# Mutating a minibinder against an NADH-dependent flavin reductase

The target is an NADH-dependent flavin reductase from Pseudomonadota.

Target sequence: MLQSMTSRPPASDALRQGASTDEQTTPAFTAREFRNAMGQFATGVVVISTEIGGEPHAMTANAFMSGSLEPPLVLVSVACTARMHEKIRNAGMFGISVLAHGQDDISQHFAGKPSERYAPVFERVGGVPVIEGAAVRLAAQLRHAYPCGDHTLFVGEVHEMFTHTDAPQPLLFHAGRYGRLAESN

Starting binder: EELDIEIVEFDEDAFGIFTRKGYLFINRNSGFYFYYYNDDDDDDEFTDEELDEMERRFEEYLRRRR

Predicted complex (target, then binder):
Amino acid sequence: MLQSMTSRPPASDALRQGASTDEQTTPAFTAREFRNAMGQFATGVVVISTEIGGEPHAMTANAFMSGSLEPPLVLVSVACTARMHEKIRNAGMFGISVLAHGQDDISQHFAGKPSERYAPVFERVGGVPVIEGAAVRLAAQLRHAYPCGDHTLFVGEVHEMFTHTDAPQPLLFHAGRYGRLAESN
Amino acid sequence: EELDIEIVEFDEDAFGIFTRKGYLFINRNSGFYFYYYNDDDDDDEFTDEELDEMERRFEEYLRRRR
């Protein structure tokens, strides 16, 4: 598709006057530039899961947040093209597994990159499958689905939640790379 | 020298764009992506020029496999 993005203001302004002080006019950014800039916001990693007809389905994501304490709400932003998008709507419920350090193979697996080392193990929480051993495992009833550009914001009300008793270090994601918290020594 | 770009398709939506310094994994269905850099190399992250070339090659790959 031919874009008209090159018709943005900076294309023809070879400037001539105090315009050099106006060098702060920015051109439009690309999708890659936006994605990379957003990667500077460090996050955890989650696996979004649900069950259709007795079959578990799961997808790696980092677009997750808490949204409310009363009632207890969480949000996930899911691409409209993702297979999970329709599955969440059809199931009316979803699970969230907040991954711990050392679960990057699980993250890669549900992102679609095969790993010979990993065979996923699910447990059931509140009527949905979640990832065994994750730092936080929760189940949420779907309450809202808001359009958000090429994504949908799914809002779920949490009805069951467990945290790992060992308080494991989180799996981090920053600048497109997996990471971990630095040791305090 | 030029990047040695090799594209691997894991499934219809999941791809690896491999180079001599590391790779970019992309899932076009979910939008999830990550970078991996080889540990044995003293490499910086992919430059914008390198990313431009990787993106160009990936777009060509997608166009041709139809």
């Amino acid at each position: 598709m031919l874009q008209s993005m090159t018709s943005r203001p900076p294309a023809s302004d070879a400037l001539r006057q105090g315009a050099s002080t106006d060098e702060q006019t920015t051109p439009a950014f690309t999708a890659r530039e936006f994605r990379n800039a957003m990667g500077q916001f460090a996050t955890g990693v989650v696996v979004i899961s649900t069950e259709i007809g007795g079959e578990p389905h799961a997808m790696t994501a980092n677009a997750f947040m808490s949204g409310s304490l009363e009632p207890p709400l969480v949000l996930v932003s899911v691409a409209c093209t993702a297979r999970m998008h329709e599955k969440i709507r059809n199931a009316g419920m979803f699970g969230i597994s907040v991954l711990a350090h050392g679960q990057d193979d699980i993250s890669q697996h549900f992102a679609g990159k095969p790993s010979e080392r990993y065979a996923p193990v699910f447990e059931r929480v509140g009527g949905v499958p979640v990832i065994e051993g994750a730092a936080v495992r929760l189940a949420a009833q779907l309450r809202h689905a808001y359009p958000c550009g090429d994504h949908t914001l799914f809002v779920g009300e949490v009805h069951e939640m467990f945290t790992h008793t060992d308080a494991p270090q989180p799996l981090l994601f920053h600048a497109g790379r997996y990471g971990r918290l630095a040791e305090s020594n | 020298e030029e990047l040695d770009i090799e594209i691997v398709e894991f499934d219809e939506d999941a791809f690896g764009i491999f180079t001599r310094k590391g790779y970019l994994f992309i899932n076009r269905n979910s939008g999830f992506y990550f970078y991996y850099y080889n540990d044995d190399d003293d490499d910086d992250e992919f430059t914008d020029e390198e990313l431009d070339e990787m993106e160009r090659r990936f777009e060509e790959y997608l166009r041709r496999r139809r």

None of these binders was made or tested; all structures and binding effects are predicted.

## Step 1: A14K/Y37I

Checked in silico, A14K/Y37I looks like a downgrade from the starting design. Binder Lys14 still touches target Gly112 but brings a positive charge near target Arg83, which may repel it. Binder Ile37 keeps the tyrosine's contact with target Arg177, while binder Phe10 loses target Lys113. The starting design remains the current lead.

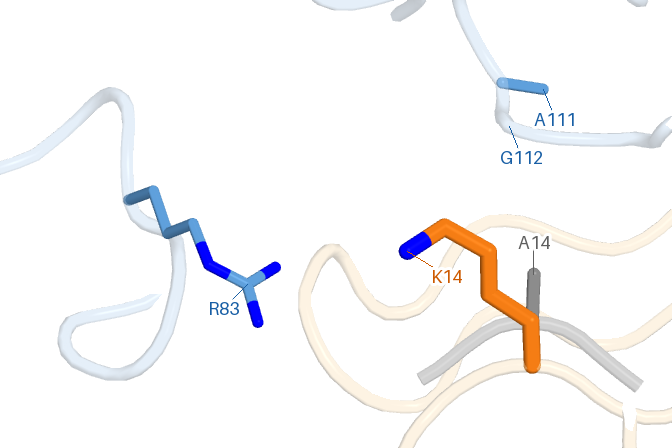
A14K beside target Arg83, Ala111 and Gly112, with the old side chain gray, the new one orange and target residues blue. Here and below, any dashes link polar atoms that lie close in one sampled model; some don't hold up in repeat predictions, and the text doesn't count them.

## Step 2: E12K/D13A/R28Y/E55S

E12K/D13A/R28Y/E55S is predicted to bind more loosely than the current lead. Binder positions 12 and 13 lose their salt bridges to target Arg83, and Ser55 offers target Arg32 only a hydrogen bond in place of another. Binder Tyr28, like the arginine, merely grazes target Thr81. Stripping acids from a basic surface is the likely cost.

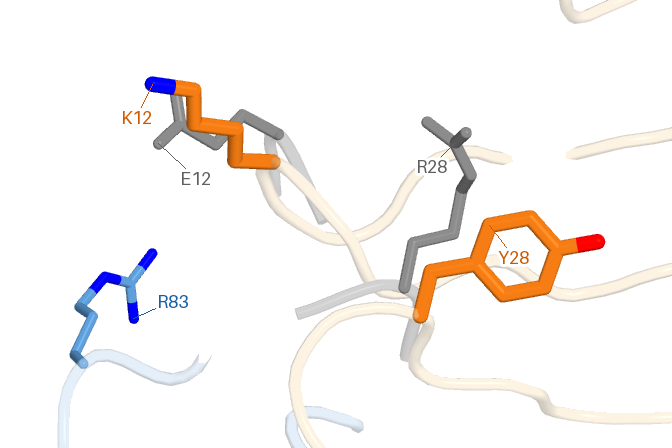
R28Y and E12K, shown with target Arg83.

## Step 3: F10Y/Y23L/Y35F/E45L

On evaluation, F10Y/Y23L/Y35F/E45L has far weaker predicted binding, and no reliable complex emerges. In the lead, binder Phe10 and Tyr23 lie against target Lys113, Tyr35 pairs its backbone with target Gly176, and Glu45 brushes target Arg177. The loss cannot be assigned to one mutation.

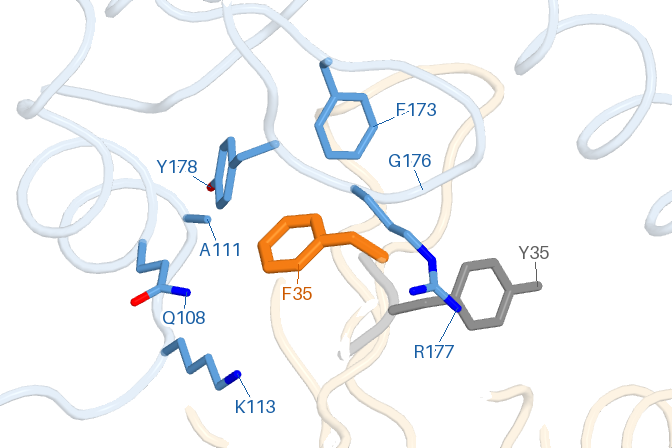
Y35F amid target residues including Phe173, Gly176, Arg177 and Tyr178.

## Step 4: F10M/S30D

In silico, F10M/S30D looks like a large downgrade, with no dependable binding position. The binder gives up a ring that rests on target Lys113 and Pro114, and gains a charge where Ser30 meets hydrophobic target Met59. Either change could be responsible.

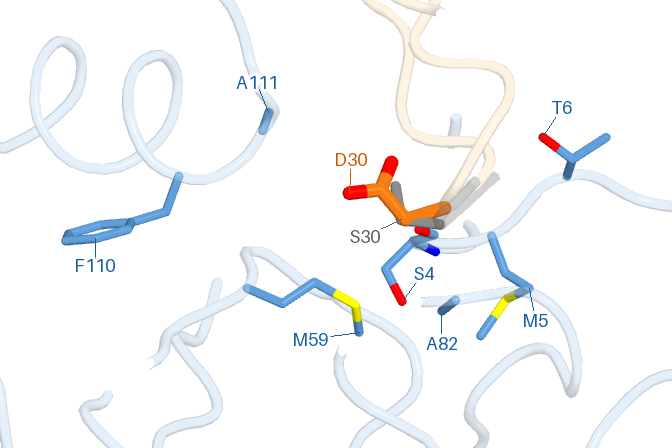
S30D with target residues including Met59, Ala82 and Ala111.

## Step 5: Y23F/Y37L

Y23F/Y37L is expected to be looser than the current lead. Binder Phe23 keeps its contact with target Lys113, but Leu37 hardly reaches target Arg177. A flat ring may suit that arginine better than a branched chain, consistent with step 1. New contacts, binder Tyr35 with Arg177 and binder Tyr36 with target Gln108, apparently do not compensate.

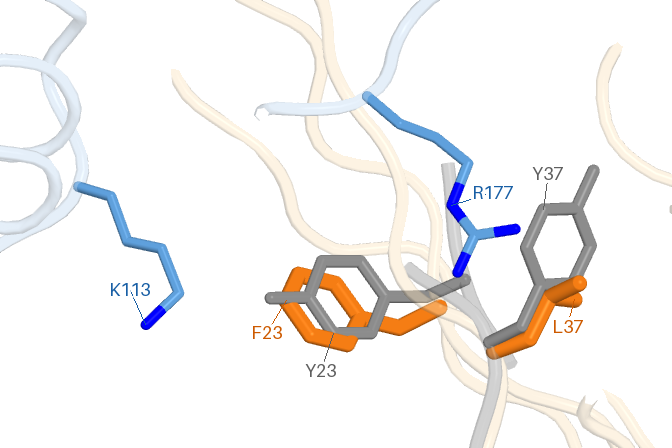
Y23F and Y37L beside target Lys113 and Arg177.

## Step 6: L24F/N29E

L24F/N29E is computed to bind more strongly than the current lead. In a binder loop, Glu29 retains most of the asparagine's hydrogen bonds to target residues 81–83 and adds a salt bridge to Arg83. Binder Phe24 just reaches target Arg35, where leucine had no lasting contact. Binder Phe32 and Tyr33 gain target Tyr178 and Phe173, respectively, although Phe34 loses Phe173. Either mutation may contribute, and both pass into the new lead.

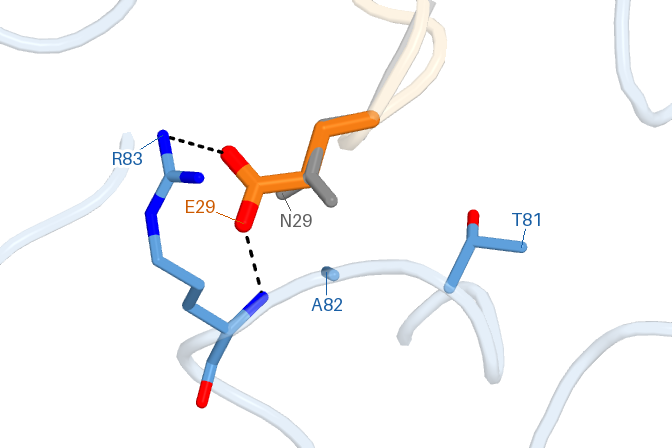
N29E beside target Thr81, Ala82 and Arg83.

## Step 7: Y35M/Y61E

Y35M/Y61E looks like a downgrade in silico, so the lead stands. Binder Met35 preserves the backbone pairing with target Gly176 but lacks the hydrogen bond that the lead's tyrosine makes to target Asn36. The aromatic contacts gained in step 6 also disappear. Binder position 61 lies outside the interface, though an effect on its helix is possible.

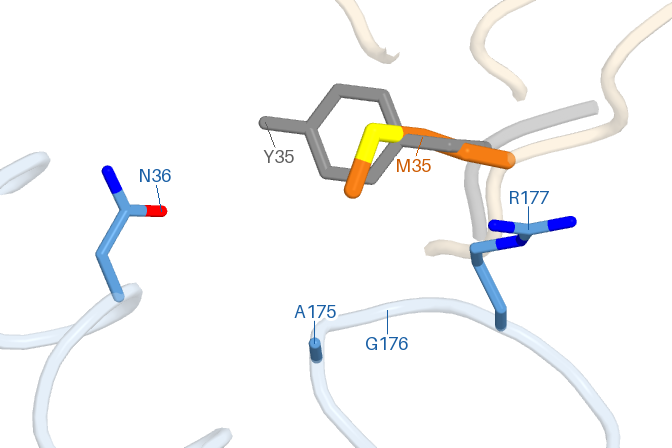
Y35M with target Asn36, Ala175, Gly176 and Arg177.

## Step 8: D11N/E29D/D48N/R65K

D11N/E29D/D48N/R65K is predicted to be indistinguishable from the current lead, which is retained. The binder shifts, and its shorter Asp29 loses the main-chain bonds to target Thr81 and Ala82 while keeping the salt bridge and hydrogen bond to Arg83. New contacts, binder Ile26 with target Met5 and binder Asn27 with target Ala111, may offset this. The other mutated positions have little or no target contact.

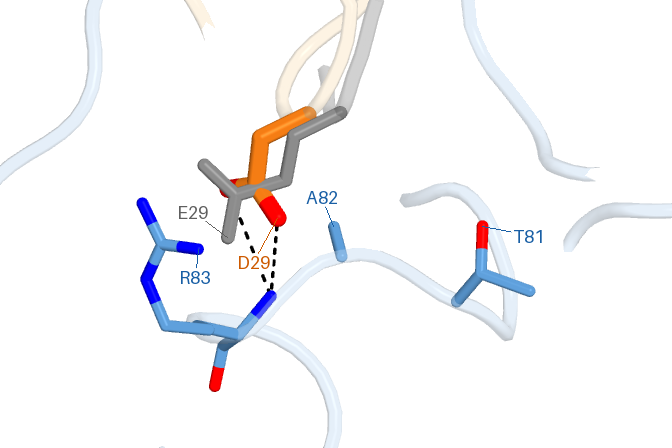
E29D beside target Thr81, Ala82 and Arg83.

## Step 9: R28A/F32E/Y37F/L51I

R28A/F32E/Y37F/L51I is computed to bind far more weakly and cannot be placed with confidence. Binder Phe32 normally nestles among target Thr60, Ala61, Ala111, Phe173 and Tyr178, a largely nonpolar site where burying glutamate should be costly. It is the main suspect, although binder positions 28, 37 and 51, near target Thr81, Arg177 and Arg32, change too.

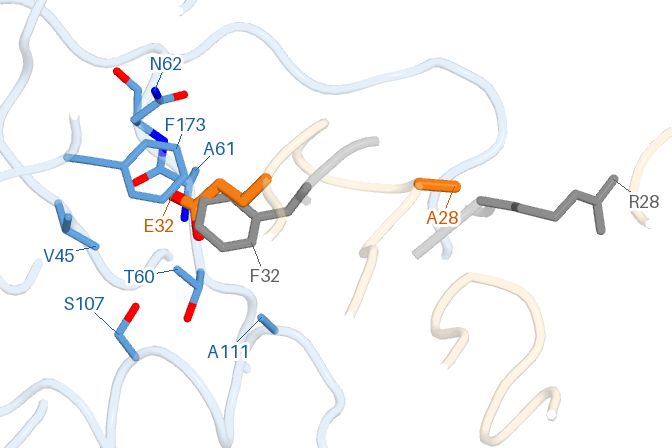
F32E and R28A, with target residues including Thr60, Ala61, Ala111 and Phe173.

## Step 10: E9R/R28K/Y33H/E45D

Checked computationally, E9R/R28K/Y33H/E45D looks like a severe downgrade, with no trustworthy complex. A smaller histidine may cover less of target Arg35, Phe173 and Gly176 than binder Tyr33 does. Shortening binder Glu45 could also disturb its salt bridge to target Arg177 in this lead. Binder positions 9 and 28 have little contact to lose.

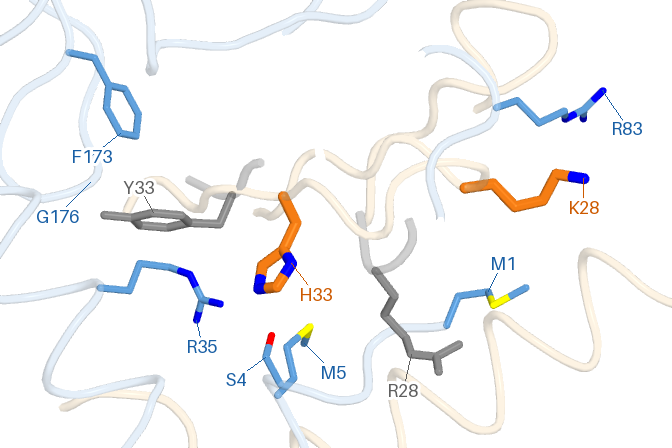
Y33H and R28K, with target residues including Arg35, Arg83, Phe173 and Gly176.

## Step 11: F10Y/E29R/Y36E/L51E

F10Y/E29R/Y36E/L51E is predicted to be tighter than the current lead. Binder Glu36 gains a hydrogen bond to target Gln108, and Glu51 adds one to target Asn36 while still touching Arg32. Binder Tyr10 keeps target Lys113 and Pro114, so F10Y alone is unlikely to explain step 3.

Binder Arg29 trades the salt bridge for a like charge near target Arg83, but keeps its main-chain bonds and adds a hydrogen bond to the Thr81 backbone. Hydrogen bonding may therefore matter more than charge here. All four mutations enter the new lead, with their separate effects unresolved.

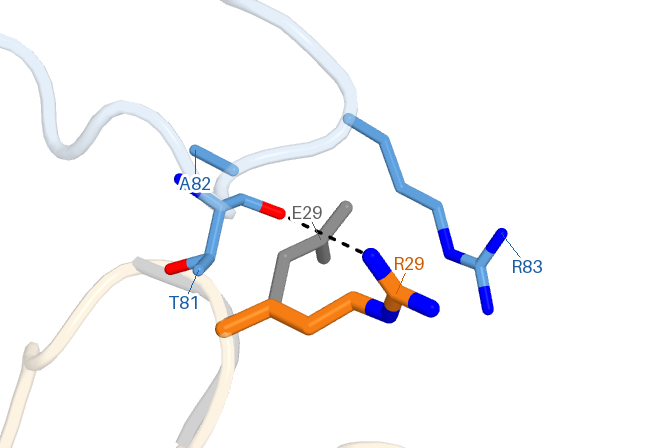
E29R beside target Thr81, Ala82 and Arg83.

## Step 12: D42E/E45Y

On evaluation, D42E/E45Y has about the same predicted affinity as the current lead and is not adopted. Binder Glu42 now skims target Arg177, as position 45 does before and after mutation. These loop positions seem peripheral in this lead.

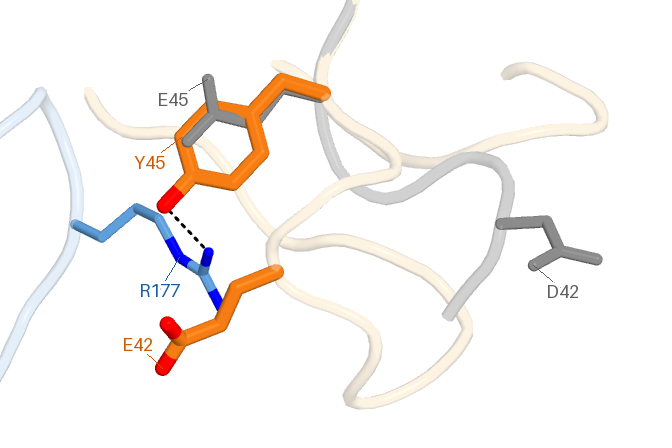
E45Y and D42E near target Arg177.

## Step 13: E12Y/F24S/F25Y/Y33N

In silico, E12Y/F24S/F25Y/Y33N looks like a major downgrade, and its placement is uncertain. The binder loses the acid that pairs with target Arg83 from position 12, and both rings, Phe24 and Tyr33, that lie against target Arg35. A hydroxyl is also added where binder Phe25 meets target residues 111–113. Several losses may combine.

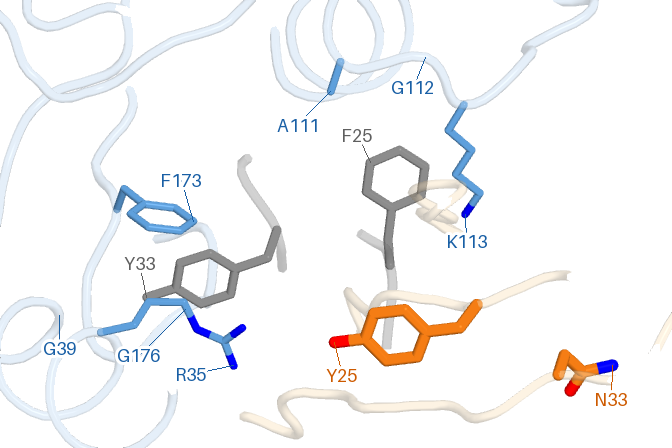
Y33N and F25Y, with target residues including Arg35, Ala111, Lys113 and Phe173.

## Step 14: Y10W/Y23M/R29M/E36F

Y10W/Y23M/R29M/E36F is expected to be much looser than the current lead. Binder Trp10 and Met23 still touch target Lys113, but the binder shifts. Its Met29 contacts target Thr81 and Ala82 without hydrogen bonds, and its Phe36 loses target Gln108. These missing polar links plausibly outweigh a new salt bridge between binder Asp48 and target Arg32.

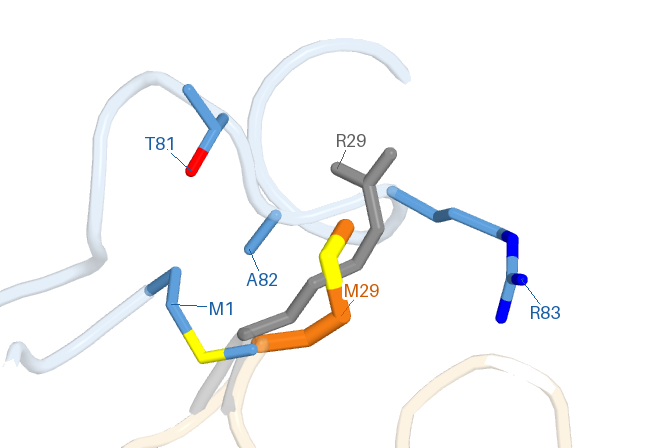
R29M with target Met1, Thr81, Ala82 and Arg83.

## Step 15: F25W/R29A

F25W/R29A is computed to bind much more weakly than the current lead. Binder Ala29 loses the hydrogen bonds to target Thr81 and Ala82, pairing instead with the Ala79 backbone. Binder Trp25 hydrogen-bonds to the target Ala111 backbone, but binder Phe32 loses Ala111, and the salt bridge from binder Glu55 to target Arg32 breaks. The bulkier ring, the shortened side chain or both may unsettle the interface.

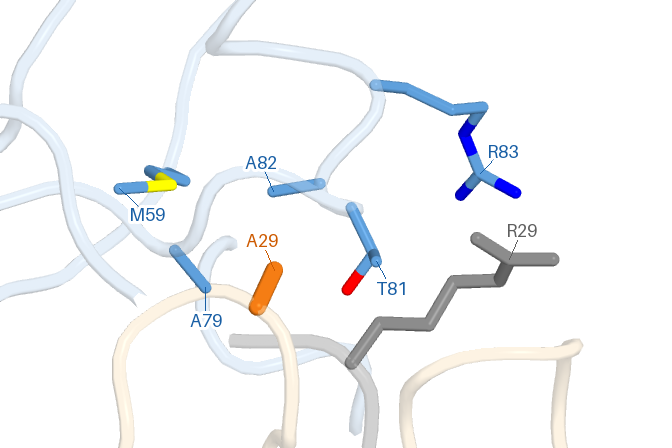
R29A with target Met59, Ala79, Thr81, Ala82 and Arg83.

## What the target wants from a binder

The best design is the lead from step 11, carrying F10Y/L24F/N29R/Y36E/L51E relative to the start. Its interface is modelled with confidence, and it is predicted to bind more strongly than the starting design.

Final binder: EELDIEIVEYDEDAFGIFTRKGYFFINRRSGFYFYEYNDDDDDDEFTDEEEDEMERRFEEYLRRRR

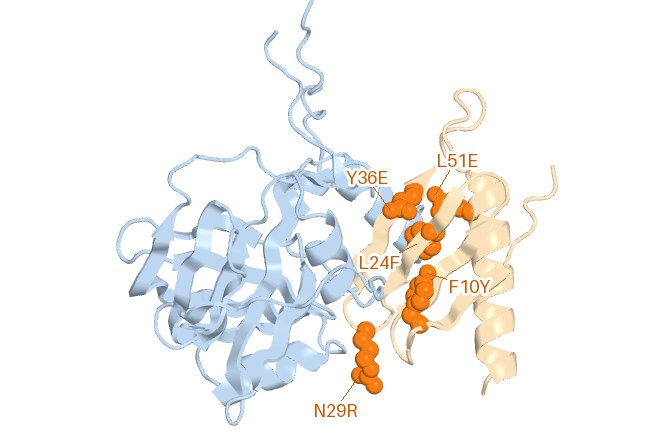
The whole final complex, with the target pale blue, the binder pale orange and side chains that differ from the start as orange spheres.

Since every step combines mutations, preferences at single positions are inferences. The predictions favor an aromatic binder strand: Phe32 in the site around target Ala61 and Phe173, Tyr33 against Arg35 and Phe173, Phe34 against Gln108 and Tyr178, Tyr35 paired with Gly176, and Tyr37 against Arg177. Binder rings at 10, 23 and 25 cover target residues 111–114, and Phe24 meets Arg35.

Around this core, the predictions favor a polar, hydrogen-bonding side chain of either charge at binder position 29, facing target residues 81–83. They also favor binder acids at 12 and 13 for target Arg83, at 51, 52 and 55 near Arg32 and Asn36, and at 36 for Gln108.

They argue against removing the acids that pair with target arginines, placing lysine at binder position 14, putting acids at 30 or 32, or using methionine or alanine at 29. Variants that replace the rings at 33, 35 or 37 with smaller or nonaromatic side chains all have weaker predicted binding.